The starting design is an 89-residue helical minibinder set against an antirestriction protein from Enterobacterales.

Target sequence: MSAITMRPVSVGTILFRLPDAYAREAIFLSWAGRLSDDYDGGLWAGRMLSNGGYYLVPVARHAYRVCVVGNGYDGVMTAEAFGITLSLFALGHIANITEMDSDISAYHTLRDYALEHSESGAILAAID

Starting design: SIRRDIKIAINIIYFLAKAVVEGEATDEEIDELAELVEKLVEKIKEAAKKSSAFNNLKGQLSLILLRLIRHAKGEYKKKFKEFLEELRS

The binder's third helix supplies most of the contacts. Its Leu63 rests among the target's Gly92, Ala95, Asn96 and Tyr107, Leu66 lies against Glu99 and Ile104, and Arg70 forms a salt bridge with Asp101. The binder's Arg3, Lys7, Leu57 and Gln60 gather around the target's terminal Asp128. From helix 1, Tyr14 hydrogen bonds to the target's Asp112, and from helix 4, Arg88 pairs with the target's Glu99.

All structures and binding changes here are computed by a model, not measured. Each variant alters the binder and is compared with the current lead, initially the starting design.

What does Asn56→Val do in helix 3?

Prediction: The variant binds far worse. Asparagine only grazes the target's Val68, Asn71, Phe89 and residues 126 to 128. Valine settles against Phe89 and helix 1 gains contacts, but the binder's Gln60 loses its hydrogen bond to the target's Asp128. The nonpolar group may disturb the polar network nearby.

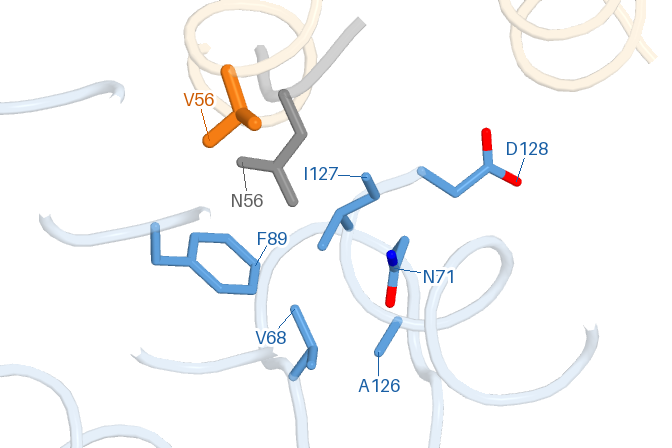
Asn56→Val near the target's Asn71, Phe89 and Asp128, with the old side chain gray, the new one orange and target residues blue. Throughout, dashed lines are the polar contacts of just the one model drawn; the description keeps to bonds found in a majority of the models.

How do Ser62→Asp and Arg67→Tyr fare together?

Prediction: Binding improves, and this variant becomes the current lead. Position 62 gives up its hydrogen bond to the target's Asn96, while Tyr67 keeps arginine's contact with the target's His108 and also reaches Ile104. The binder's Lys7 and Lys18 gain salt bridges to Asp128 and Asp112, though some packing is lost elsewhere. An aromatic ring plausibly suits the Ile104 and His108 surface, but neither change can be credited alone.

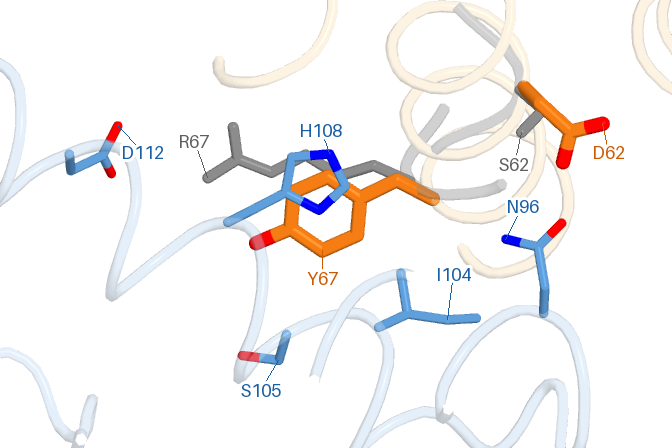
Ser62→Asp and Arg67→Tyr with the target's Asn96, Ile104 and His108.

What follows from Arg88→Tyr in helix 4?

Prediction: A large loss of binding. Arginine forms a salt bridge with the target's Glu99, whereas tyrosine finds no lasting contact. An uncharged ring cannot replace the ion pair, which probably explains the drop.

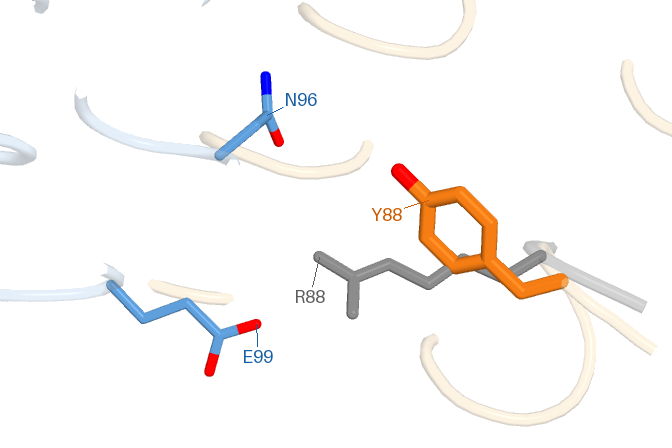
Arg88→Tyr beside the target's Asn96 and Glu99.

What happens with Lys18→Arg and Leu66→Gln?

Prediction: This pair binds much worse. In the current lead, Lys18 pairs with the target's Asp112 and Leu66 covers Glu99 and Ile104. The model cannot place the variant reliably, so its contacts are unknown. Arginine preserves the charge, making the polar glutamine beside Ile104 the likelier cause, though that is unproven.

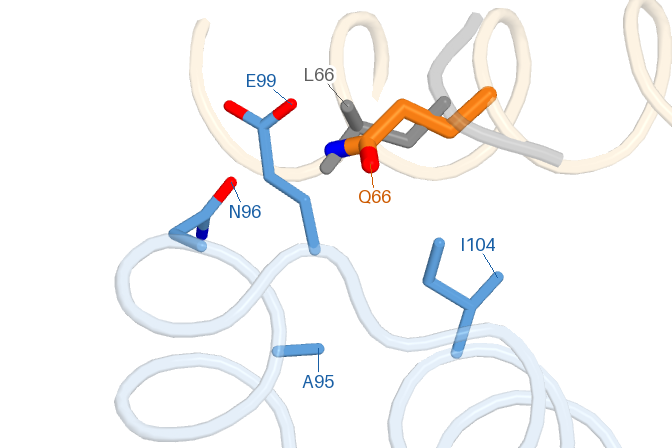
Leu66→Gln with the target's Ala95, Asn96, Glu99 and Ile104.

And Ile64→Leu combined with Leu66→Glu?

Prediction: Binding falls steeply, and the binder's position is again uncertain. Ile64 has only a glancing contact with the target's His108. Glutamate at 66 would put a negative charge beside the target's Glu99 and remove a nonpolar partner for Ile104. Both variants at 66 point to a need for hydrophobic packing, but each includes a second change.

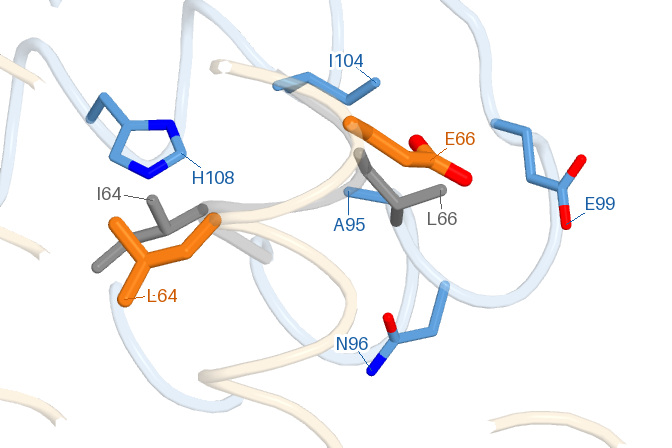
Ile64→Leu and Leu66→Glu near the target's Glu99, Ile104 and His108.

How does the design respond to Asn56→His with Arg70→Met?

Prediction: It binds far more weakly, with no dependable arrangement to inspect. Histidine puts a ring where asparagine skims the target near Phe89 and Asp128. Methionine removes Arg70's salt bridge to the target's Asp101 and offers little for hydrogen bonding. Either change could be responsible.

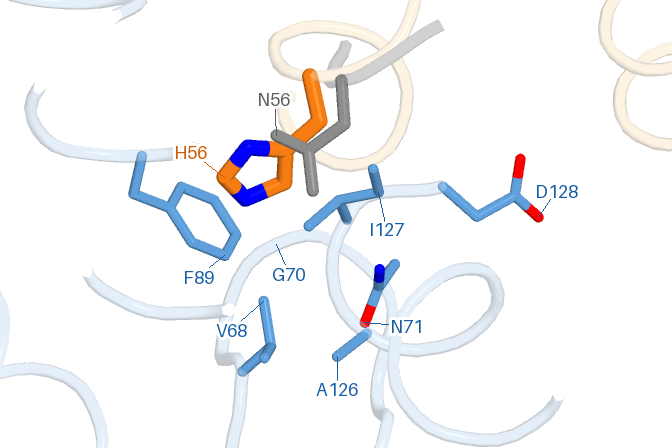
Asn56→His among the target's Val68, Asn71, Phe89 and Asp128.

What is the effect of Tyr14→Arg in helix 1?

Prediction: The variant binds worse. Tyrosine lies against the target's His108 and Asp112 and hydrogen bonds to the latter. Arginine might seem a natural partner for Asp112, but it ends up against the target's Arg111, a like charge. The binder's Lys7 also loses its salt bridge to Asp128. Losing the tyrosine contacts probably hurts, and repulsion may add to the cost.

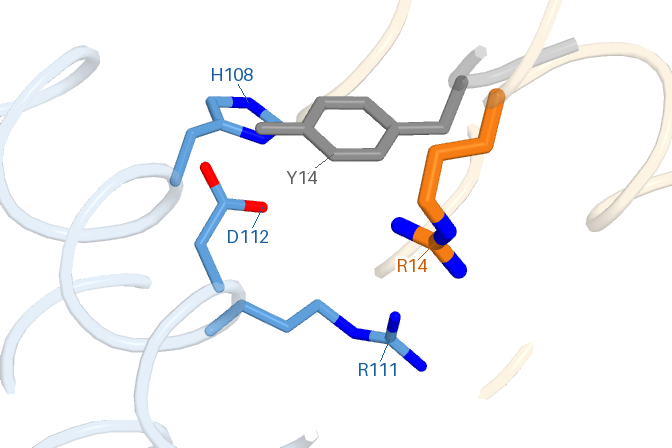
Tyr14→Arg with the target's His108, Arg111 and Asp112.

Where does Asp62→Ile take the design?

Prediction: It binds better and takes over as the current lead. Both side chains merely brush the target's Asn96, so direct contacts do not explain the gain. The binder's Arg88, however, adds a hydrogen bond to Asn96. Removing a negative charge near an acidic stretch of the target may also help.

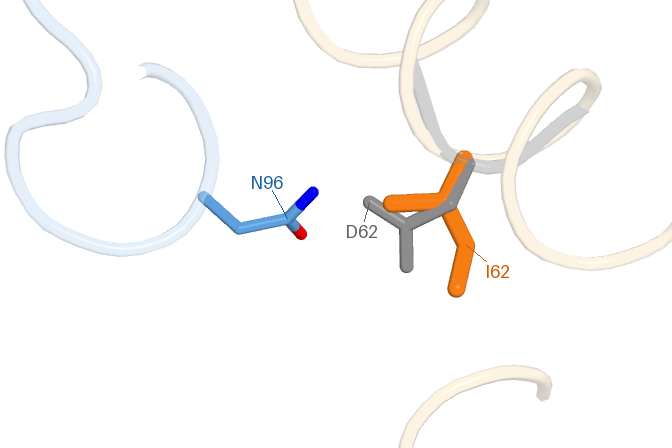
Asp62→Ile beside the target's Asn96.

What about Arg88→Lys?

Prediction: Binding weakens. Arginine engages both Asn96 and Glu99 on the target, while lysine holds neither steadily. Positive charge alone appears insufficient. Arginine's longer reach and broad guanidinium group probably let it span the two residues.

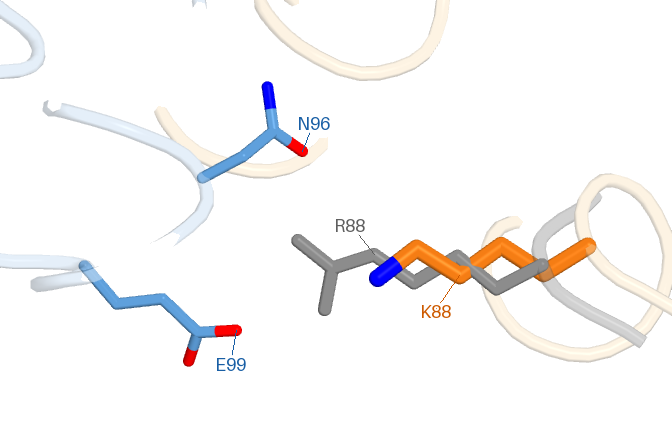
Arg88→Lys with the target's Asn96 and Glu99.

What comes of pairing Leu63→Asn with Tyr67→His?

Prediction: The result is much worse binding. Asn63 retains the contact with the target's Tyr107 and the backbone hydrogen bond to His108, but loses leucine's contact with Gly92. His67 still meets the target's Ile104 and His108 and adds a hydrogen bond to the latter. The binder's Tyr14 shifts from His108 and Asp112 toward Arg111. A polar amide may be costly in leucine's largely nonpolar site, although the two changes cannot be separated.

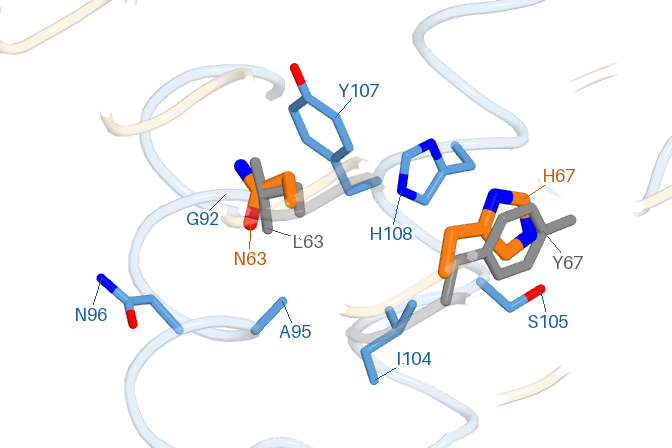
Leu63→Asn and Tyr67→His with the target's Gly92, Ile104, Tyr107 and His108.

How does Asn56→Phe compare with the current lead?

Prediction: It binds far worse. The ring replaces asparagine's faint contacts with packing against the target's Phe89 and Ile127, and some new contacts appear elsewhere. Yet the binder's Gln60 loses hydrogen bonds to the target's Arg111 and Asp128, and Leu63 leaves Gly92. As with valine, local packing seems to come at the expense of the rest of helix 3.

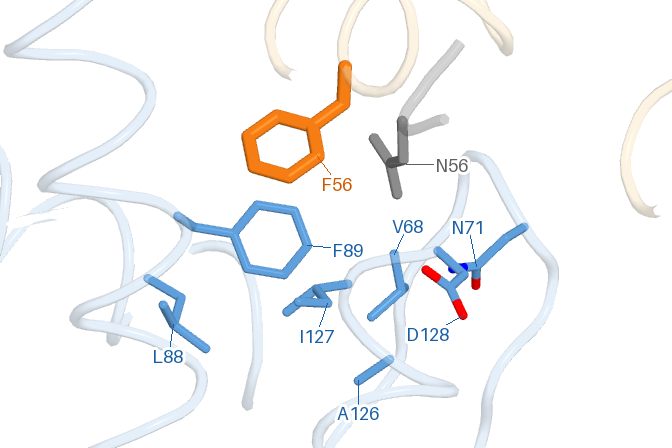
Asn56→Phe near the target's Phe89, Ile127 and Asp128.

What if Asn56→Val is combined with Ile62→Leu?

Prediction: Binding drops sharply. Both original residues touch the target only lightly, Asn56 around Phe89 and Ile62 at Asn96, and the variant's placement is too uncertain to interpret. Valine alone brought a large predicted loss earlier, so this says little about leucine at 62.

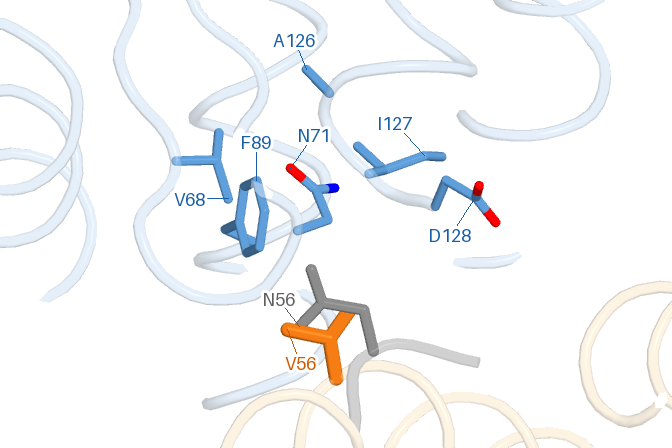
Asn56→Val with the target's Val68, Asn71, Phe89 and Asp128.

What does Tyr14→Val do?

Prediction: Binding is worse. Valine just skims the target's Arg111, giving up tyrosine's packing against His108 and Asp112 and its hydrogen bond to Asp112. Since both a charged and a small neutral replacement lose ground, the ring and its hydroxyl are probably useful in themselves.

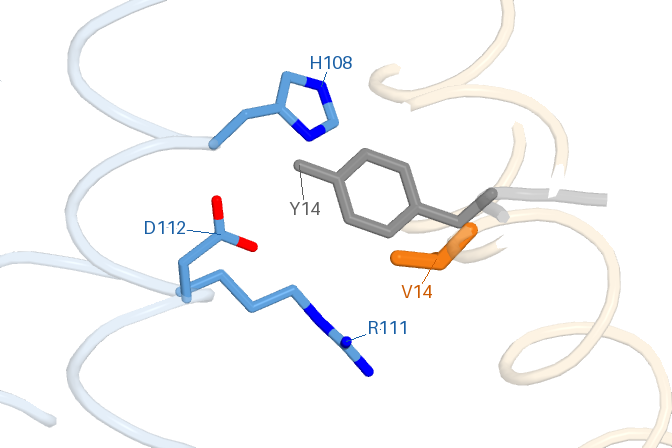
Tyr14→Val beside the target's His108, Arg111 and Asp112.

How does Arg88→Glu turn out?

Prediction: The variant binds far more poorly. Arginine's bonds to the target's Asn96 and Glu99 disappear, and glutamate makes no stable contact, as expected of an acid facing another acid. Among the replacements at 88, lysine costs least, suggesting that charge supplies part of arginine's benefit and geometry the rest.

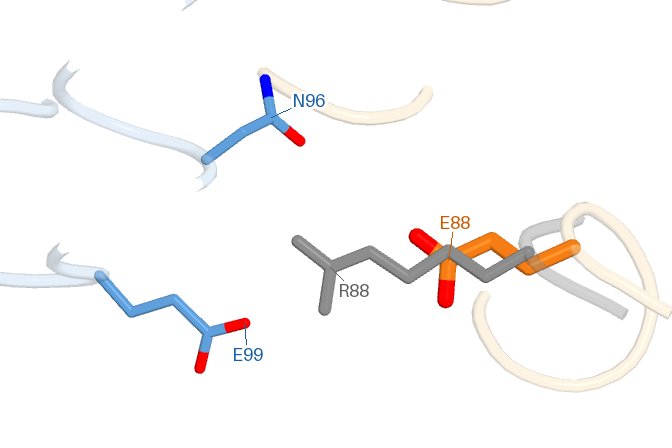
Arg88→Glu with the target's Asn96 and Glu99.

What is the outcome of Arg70→His?

Prediction: This variant binds better and becomes the current lead. The salt bridge to the target's Asp101 goes, but histidine stays against that residue and hydrogen bonds to the backbone of Glu99. The binder's His71 now hydrogen bonds to Asp101, and Tyr67 extends its packing to the target's Ser105. A compact polar ring may fit this loop more closely and let its neighbours engage.

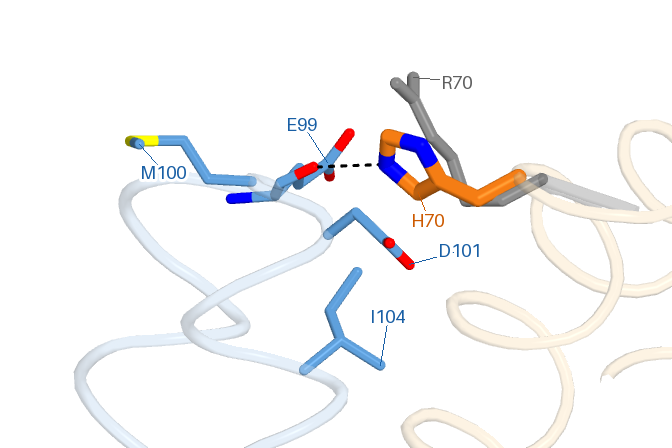
Arg70→His with the target's Glu99, Met100, Asp101 and Ile104.

How does Leu57→Tyr affect the interface?

Prediction: Binding becomes much worse. Tyrosine keeps leucine's contact with the target's Asp128 and adds a hydrogen bond, while the binder's Asn56 bonds to the Asp128 backbone. However, the binder's Arg3 and Gln60 lose their hydrogen bonds to Asp128, and Ser52 loses its bond to the target's Gly70 backbone. The larger ring seems to displace a network worth more than the new bonds.

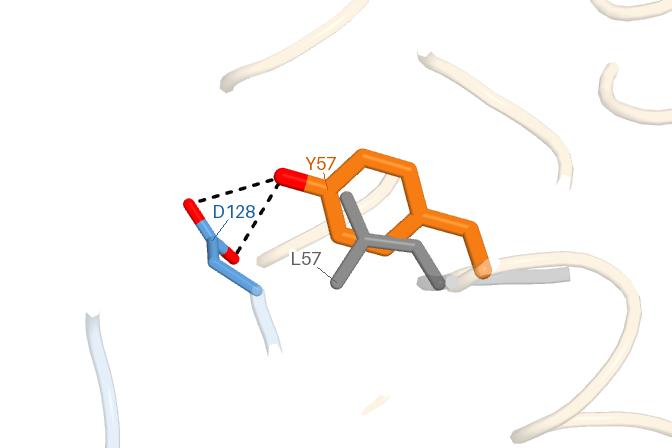
Leu57→Tyr beside the target's Asp128.

The best design overall carries Ser62→Ile (by way of aspartate), Arg67→Tyr and Arg70→His. It is predicted to bind far better than the starting design, and its interface is modelled with confidence.

Final design: SIRRDIKIAINIIYFLAKAVVEGEATDEEIDELAELVEKLVEKIKEAAKKSSAFNNLKGQLILILLYLIHHAKGEYKKKFKEFLEELRS

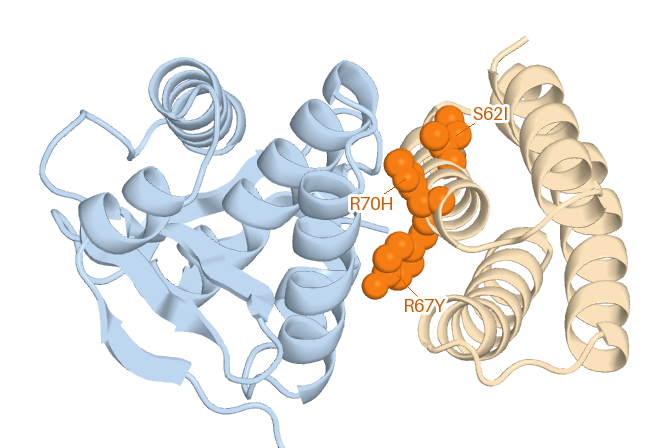
The final complex, with the target pale blue, the binder pale orange and the side chains that differ from the start as orange spheres.

For this target, the predictions favor a binder whose third helix lays nonpolar and aromatic side chains across the target's Gly92, Ile104, Tyr107 and His108. The preferred residues are leucine at binder positions 63 and 66 and tyrosine at 67, though all were tested only in paired changes. Polar replacements at 63 and 66 look risky. At 62, isoleucine is favored over aspartate despite making little contact.

Around that core, the predictions favor specific polar partners: arginine at 88 for the target's Asn96 and Glu99, histidine at 70 for the Glu99 to Asp101 loop, and tyrosine at 14 for His108 and Asp112. They disfavor an acid facing Glu99 or a positive charge against Arg111. Near the target's Asp128, they favor keeping the binder's Arg3, Asn56, Leu57 and Gln60, and avoiding branched or ring-bearing side chains at 56 and extra bulk at 57. Wherever such variants could be modelled reliably, they gained a local contact, broke Gln60's hydrogen bond to Asp128 and were predicted to bind far worse.